# Shaping a nanobody against a DUF86 domain-containing protein

The target, a DUF86 domain-containing protein from the Bacteroidota/Chlorobiota group: MTLKKRNYRIYLEDIHLSMTRIVEYVGDISFDGFKQNHLIIDAVVRNFEIIGEASKNIPEQIKEKYPEIPWKKMYSLRNLMSHEYFGVDYEMIWEIITSDLPQNIKDMSKILKAE

The starting nanobody: QVQLQESGGGLVAAGGSLRLSCAASGNVSSIKIMGWYRQAPGKERELVASITSSGRTKYADSVKGRFTISRDNAKNTVYLAMASLKPEDTAVYYCAASRSLMGYADSSDPDFWDYWGQGTQVTVSS

In silico complex, binder last:
Amino acid sequence: MTLKKRNYRIYLEDIHLSMTRIVEYVGDISFDGFKQNHLIIDAVVRNFEIIGEASKNIPEQIKEKYPEIPWKKMYSLRNLMSHEYFGVDYEMIWEIITSDLPQNIKDMSKILKAE
Amino acid sequence: QVQLQESGGGLVAAGGSLRLSCAASGNVSSIKIMGWYRQAPGKERELVASITSSGRTKYADSVKGRFTISRDNAKNTVYLAMASLKPEDTAVYYCAASRSLMGYADSSDPDFWDYWGQGTQVTVSS
Repeated sequence: MTLKKRNYRIYLEDIHLSMTRIVEYVGDISFDGFKQNHLIIDAVVRNFEIIGEASKNIPEQIKEKYPEIPWKKMYSLRNLMSHEYFGVDYEMIWEIITSDLPQNIKDMSKILKAE
Repeated sequence: QVQLQESGGGLVAAGGSLRLSCAASGNVSSIKIMGWYRQAPGKERELVASITSSGRTKYADSVKGRFTISRDNAKNTVYLAMASLKPEDTAVYYCAASRSLMGYADSSDPDFWDYWGQGTQVTVSS
């Protein structure tokens, strides 16, 4: 019981950390600065891949308990990251970082306190 | 919970216009994107148009140039202005919403959407 809860907690922590890193990496740069900075783009892509991989390891019961987290979509985004698509993908990724991730980070923090 | 309520459907002659409305209520601050689907008899649901909270839009090729999606953030309402209507536009039109932009590239997949309205009938007579 306790050991199983601690096992999936590691993946919750990985998701939260990687989301936090993405927001830190982009900091206060503009979208134009983001799409021209391949080092930041690569770091962001890697962390979205980590998020998606970790989400596979979250028990279904936990995913059902916390539907505010887009578990299935995190894995779908990871699959998308393996296929580059100029223009549209970068604008969408930027909107995810600036619009979704701040709330996702808050929700993950609450989950980590409860679990 | 988010509830979606469509309105504005009806019968219209070919070449005519209609404006659909979808009002969101409940936890509306969680909504990142809203869209319109349609389902003609015997066909699968298809994405017609979508709009993010930042105003980024997407249209199906079959409606591009004739339909316009717009959003009133103050009213938490999305509109679909339909012009130059054709009999093949006849369908039940569904409002949909999602709490996340993740997976938006797959927004043509109905599983992307978290909430659905009950639908409103649009019938275009020849």

The site is mostly helical, combining the target's nonpolar Pro70, Met74, Leu77, Leu80, Met92 and Ile96 with charged Lys73, Glu95 and Asp100. All three binding loops of the nanobody reach it, chiefly CDR3.

Every structure and outcome here is computed, with no experimental check. Numbering is sequential along each chain, not an antibody scheme. Mutations always alter the binder and are made on the current lead, initially the starting nanobody.

## CDR2 and CDR3

Does Ser54→Glu/Thr57→Ile/Ser100→Tyr/Met102→Phe strengthen or weaken the complex?

Prediction: Weakens it greatly. No reliable pose emerges. Glu54 may repel target Glu95, the serine's former hydrogen-bond partner, or Phe102 may fit poorly against target Met74, Leu77 and Ile96. Neither effect is isolated.

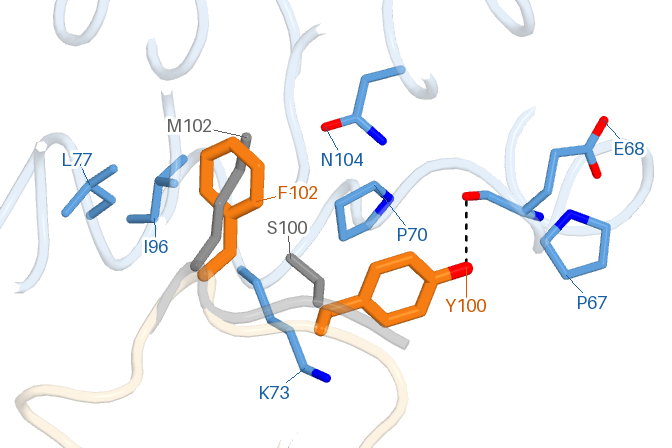
Met102→Phe and Ser100→Tyr, with old side chains gray, new ones orange, and target residues including Pro70 and Leu77 blue. In every panel, a dashed line is a polar contact in that particular model; only those that persist from model to model count as bonds in the text.

How would binding shift with Ser53→Asn/Ser54→Gly/Arg56→Tyr/Gly103→Lys?

Prediction: It would likely weaken sharply. The binder's placement becomes uncertain. Gly54 lacks the hydroxyl that bonded to target Glu95, and Lys103 could crowd or repel target Lys73.

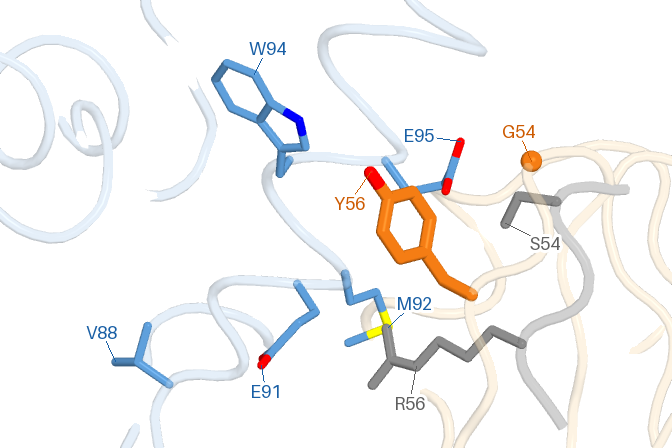
Arg56→Tyr and Ser54→Gly near target Met92 and Glu95.

Does Ser100→Arg/Leu101→Pro/Tyr104→Trp/Asp114→Phe tighten or loosen the modelled complex?

Prediction: It loosens it severely. The new contacts are uncertain. Proline cannot donate a backbone hydrogen bond to target Asp100 as leucine did, and Phe114 cannot keep the salt bridge to target Lys73. Either could matter.

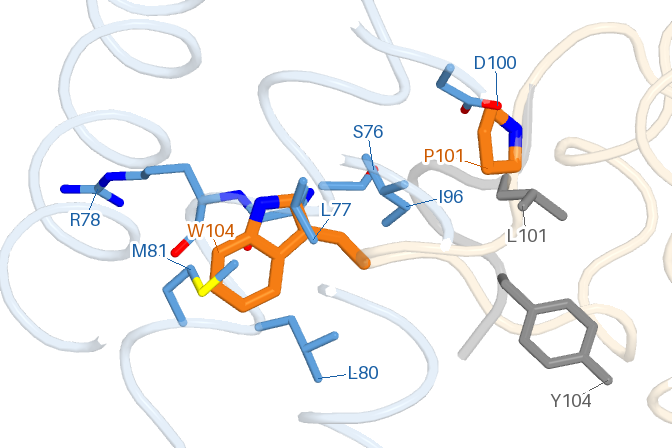
Tyr104→Trp and Leu101→Pro, overlaid on the earlier pose, with target Leu80 and Asp100.

If built, would Arg56→Ser/Ser98→Thr outbind the current lead?

Prediction: Probably not; it would fall short. It finds no dependable pose. Ser56 may be too short to reach target Met92 as arginine did, or threonine's extra methyl may disturb the hydrogen bond to target Lys73.

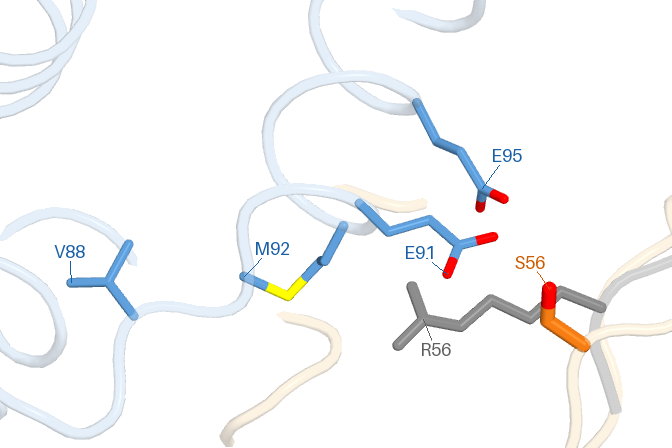
Arg56→Ser beside target Glu91 and Met92.

Does Arg56→Tyr/Ser100→Asn strengthen or weaken the complex?

Prediction: Does neither. Tyr56 keeps contact with target Met92, adds its neighbours Glu91 and Glu95, and hydrogen-bonds to Asp89. Asn100 stays against target Pro70 but loses serine's bond to Asp100. Gains and losses may cancel.

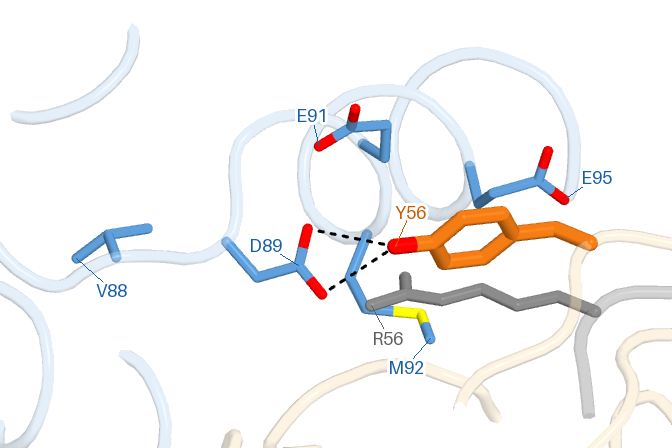
Arg56→Tyr with target Asp89, Glu91 and Met92.

How would binding shift with Ser100→Thr?

Prediction: It would probably not shift. Threonine retains a hydroxyl, the bond to target Asp100 and the contact with Pro70. An added touch on target Lys73 brings no evident benefit.

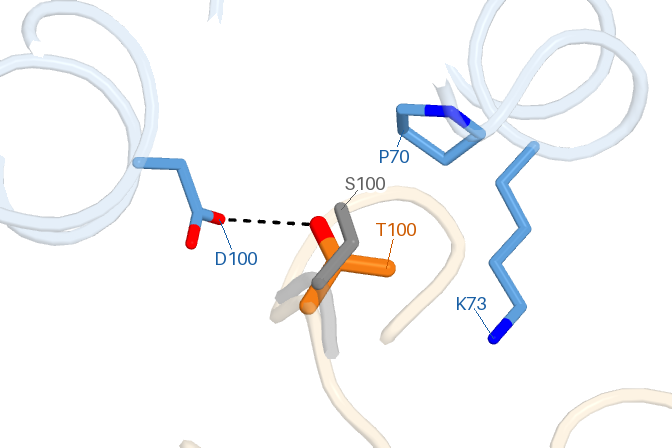
Ser100→Thr among target Pro70, Lys73 and Asp100.

Does Thr52→Arg/Ser100→Tyr tighten or loosen the modelled complex?

Prediction: It loosens it. Arg52 trades a hydrogen bond for salt bridges to target Glu95 and Asp89, while Tyr100 bonds to the backbone of target Glu68 instead of to Asp100. However, binder Lys32 and Arg99 lose their bonds to the target's backbone, perhaps outweighing the gains.

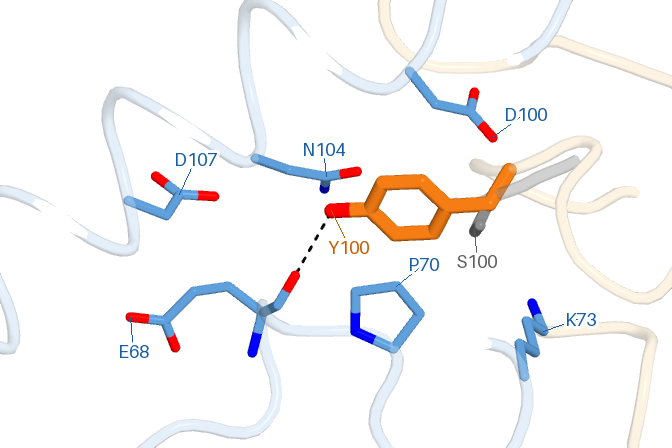
Ser100→Tyr near target Glu68, Pro70 and Asp100.

## Around target Asp100 and Lys73

Would a Leu101→Asn/Phe112→Leu design beat the current lead at binding?

Prediction: Most likely, yes. Asn101 keeps the backbone bond to target Asp100 and adds another through its amide. Leu112 rests against target Lys72 as well as Lys73, although its backbone bond to Lys73 goes. Neither earns sole credit, and both carry forward in the new lead.

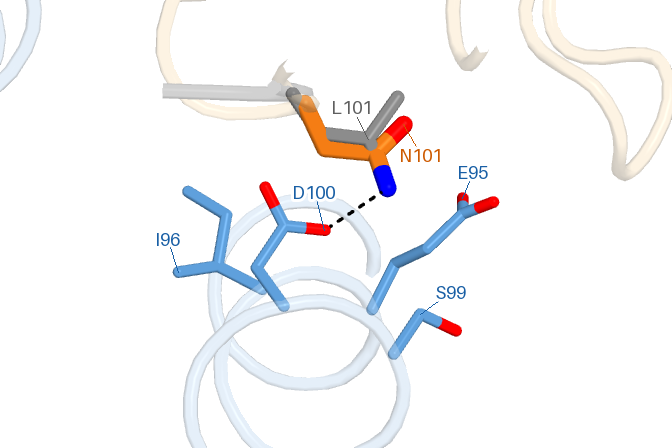
Leu101→Asn beside target Glu95 and Asp100.

Does Ser98→Phe/Asn101→Leu strengthen or weaken the complex?

Prediction: Does neither. Phe98 lies against target Lys73, which serine only grazed. Leu101 exchanges the amide's hydrogen bond for nonpolar contact with target Met92 and Ile96, possibly an even trade. The lead stands.

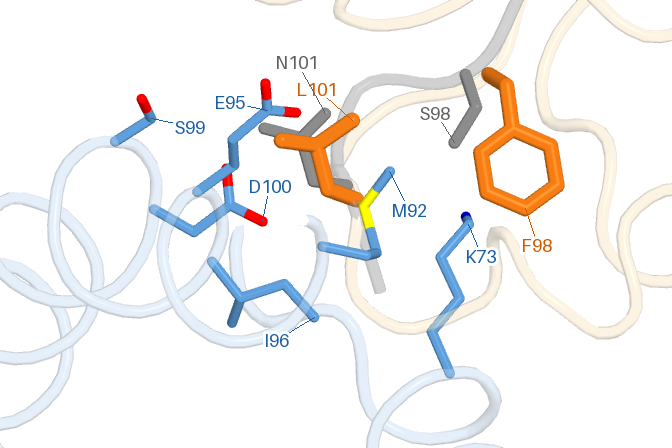
Asn101→Leu and Ser98→Phe with target Lys73, Ile96 and Asp100.

How would binding shift with Ser98→Glu/Gly103→Tyr?

Prediction: It would likely weaken drastically. Both original residues only brush target Lys73, and the variant cannot be placed reliably. Glutamate might attract lysine, but the loop may need glycine's small size or flexibility.

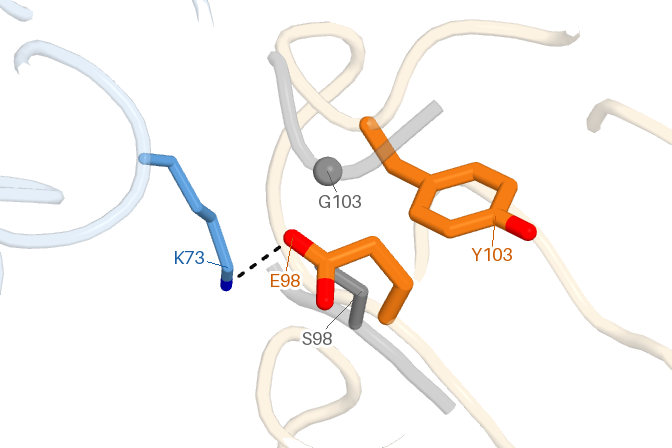
Ser98→Glu and Gly103→Tyr near target Lys73.

Does Lys32→Leu/Asp114→Tyr tighten or loosen the modelled complex?

Prediction: It loosens it greatly. No trustworthy pose remains. The replacements can supply neither lysine's hydrogen bond to the backbone of target Ser99 nor aspartate's salt bridge to target Lys73, and either loss could be responsible.

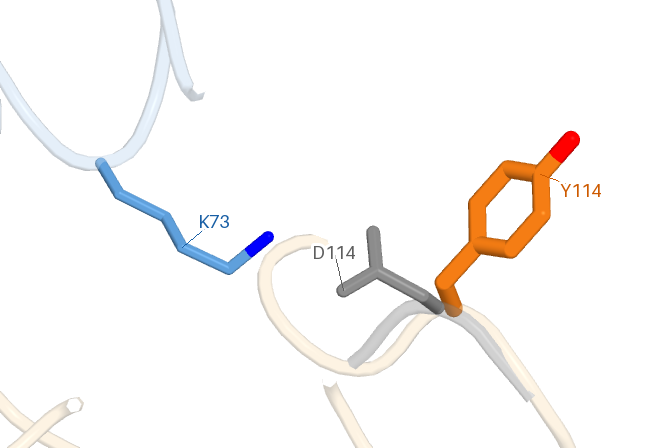
Asp114→Tyr, superimposed on the earlier pose, beside target Lys73.

If built, would Leu112→Tyr outbind the current lead?

Prediction: Probably not; it would fall behind. Tyrosine keeps contact with target Lys72 and Lys73 and adds hydrogen bonds to Lys73 and Ser76. Elsewhere, contacts disappear, including binder Tyr104 with target Met92 and binder Ala105 with target Leu77. The local gain may unsettle the wider loop.

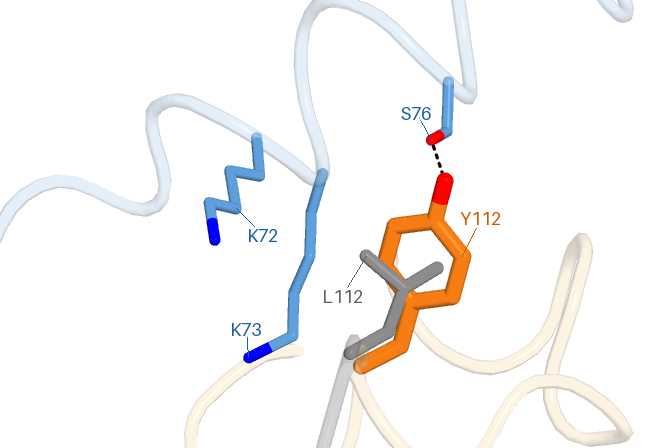
Leu112→Tyr with target Lys72, Lys73 and Ser76.

## Around target Glu95 and Lys73

Does Ser54→Asn/Leu112→Val strengthen or weaken the complex?

Prediction: Weakens it greatly. Asn54 loses serine's hydrogen bond to target Glu95, the shorter Val112 no longer reaches target Lys72, and binder Ala105 leaves target Leu80. Both mutations may contribute.

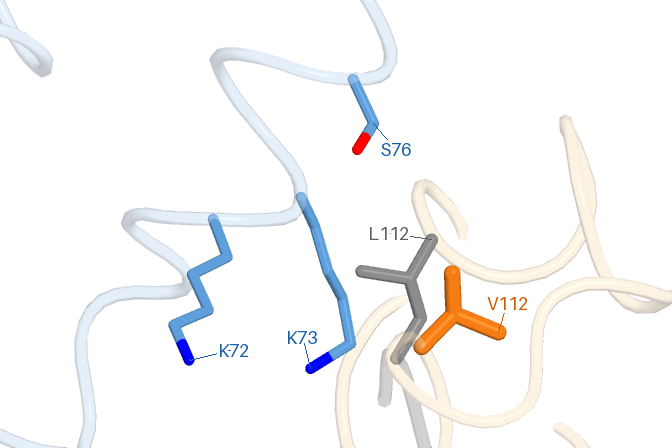
Leu112→Val near target Lys72 and Lys73.

How would binding shift with Ser53→Asn?

Prediction: Probably not at all. Serine scarcely meets target Glu95 and asparagine makes no lasting contact, so little seems to depend on this side chain.

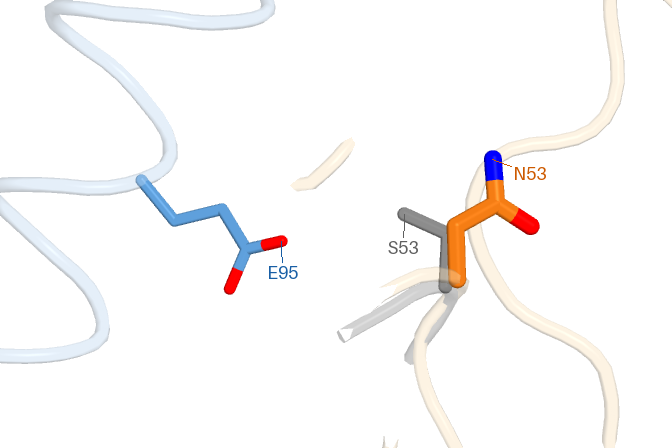
Ser53→Asn with target Glu95.

Does Thr52→Tyr/Ser98→Trp/Asn101→Ile/Gly103→Asp tighten or loosen the modelled complex?

Prediction: It loosens it severely. Isoleucine lacks the amide that bonded to target Asp100, and the other mutations enlarge residues that only skimmed the target. With the pose uncertain, the cause stays open.

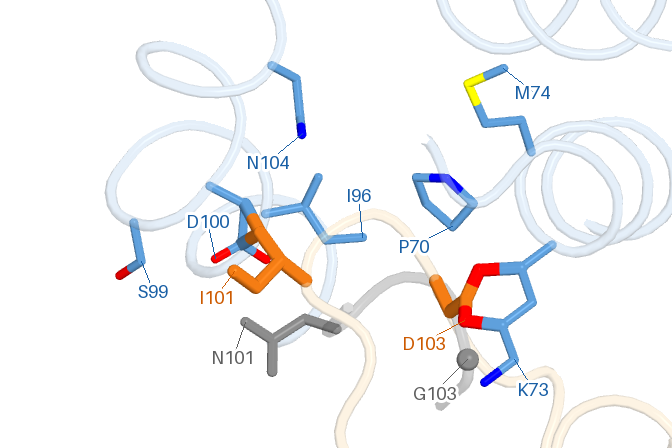
Asn101→Ile and Gly103→Asp near target Lys73, Ile96 and Asp100.

Would an Asp114→Ile design beat the current lead at binding?

Prediction: Probably not; it would fall far short. This lone mutation removes the charge that pairs with target Lys73, and no reliable pose survives. That suggests the salt bridge anchors the binder, consistent with the earlier designs carrying Phe114 or Tyr114.

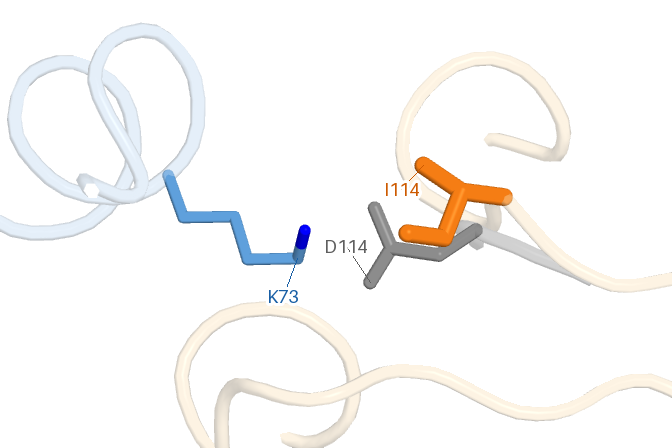
Asp114→Ile, overlaid on the earlier pose, beside target Lys73.

## The middle of CDR3

Does Ser100→Trp strengthen or weaken the complex?

Prediction: Strengthens it. Tryptophan gives up serine's hydrogen bond but spreads over target Pro70, Lys73, Asp100, Gln103 and Asn104, while binder Met102 gains a backbone bond to target Asp100. The broad ring plausibly covers surface that serine cannot. Tyrosine and arginine appeared here only alongside other mutations, so their own effects are unknown. This design becomes the current lead.

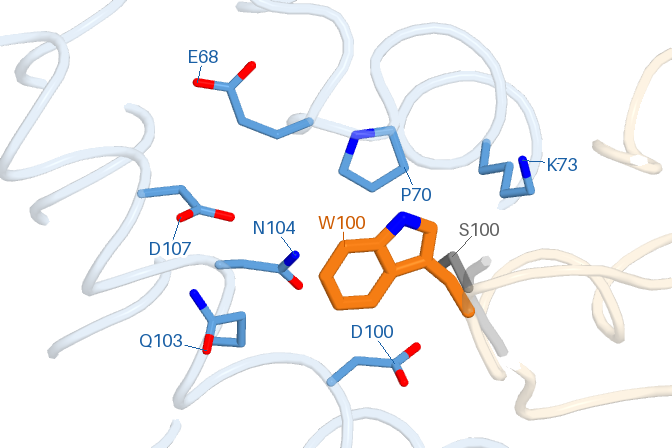
Ser100→Trp with target Pro70, Gln103 and Asn104.

How would binding shift with Ser98→Asn/Asn101→Leu/Tyr104→Phe/Ala105→Gln?

Prediction: It would probably strengthen. Asn98 meets target Lys73 more fully, Phe104 stays on target Met92, and Gln105 contacts target Leu80 where alanine touched Leu77. Leu101 loses the amide's bond to target Asp100 but keeps the backbone one, and binder Asp106 gains a bond to target Ser76. The credit cannot be divided, and all four mutations carry forward.

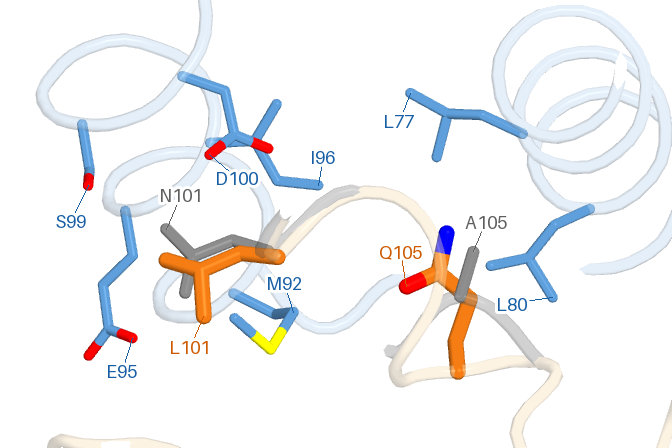
Asn101→Leu and Ala105→Gln with target Leu80, Glu95 and Asp100.

## The whole interface

This last design is the best overall, predicted to bind far better than the start. It carries Ser98→Asn/Ser100→Trp/Tyr104→Phe/Ala105→Gln/Phe112→Leu, with position 101 back to leucine.

Its sequence: QVQLQESGGGLVAAGGSLRLSCAASGNVSSIKIMGWYRQAPGKERELVASITSSGRTKYADSVKGRFTISRDNAKNTVYLAMASLKPEDTAVYYCAANRWLMGFQDSSDPDLWDYWGQGTQVTVSS

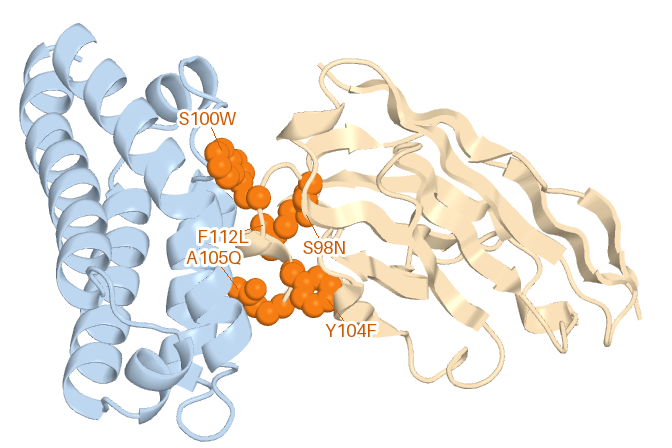
The final complex, with the target pale blue, the binder pale orange and side chains that differ from the start as orange spheres.

The predictions favor an interface carried by CDR3. Single mutations give the clearest support to binder Asp114, which pairs with target Lys73, and binder Trp100, which covers target Pro70, Gln103 and Asn104. At binder position 112, leucine is favored over tyrosine.

In the best model, the binder's nonpolar Met102 lies on target Met74 and Leu77, and its Phe104 on target Met92. Binder position 101 accepts leucine or asparagine, both keeping a backbone bond to target Asp100. Outside CDR3, positive charges complement the target's acids: binder Lys32 pairs with target Asp100, and binder Arg56 with target Asp89 and Glu91.

The predictions argue against removing the binder's charge at 114. They also suggest avoiding proline at 101 and leaving Ser54 and Gly103 alone, although those warnings come only from combined mutations. Finally, they favor checking the whole interface after each mutation, since a new hydrogen bond or salt bridge can arrive with losses elsewhere.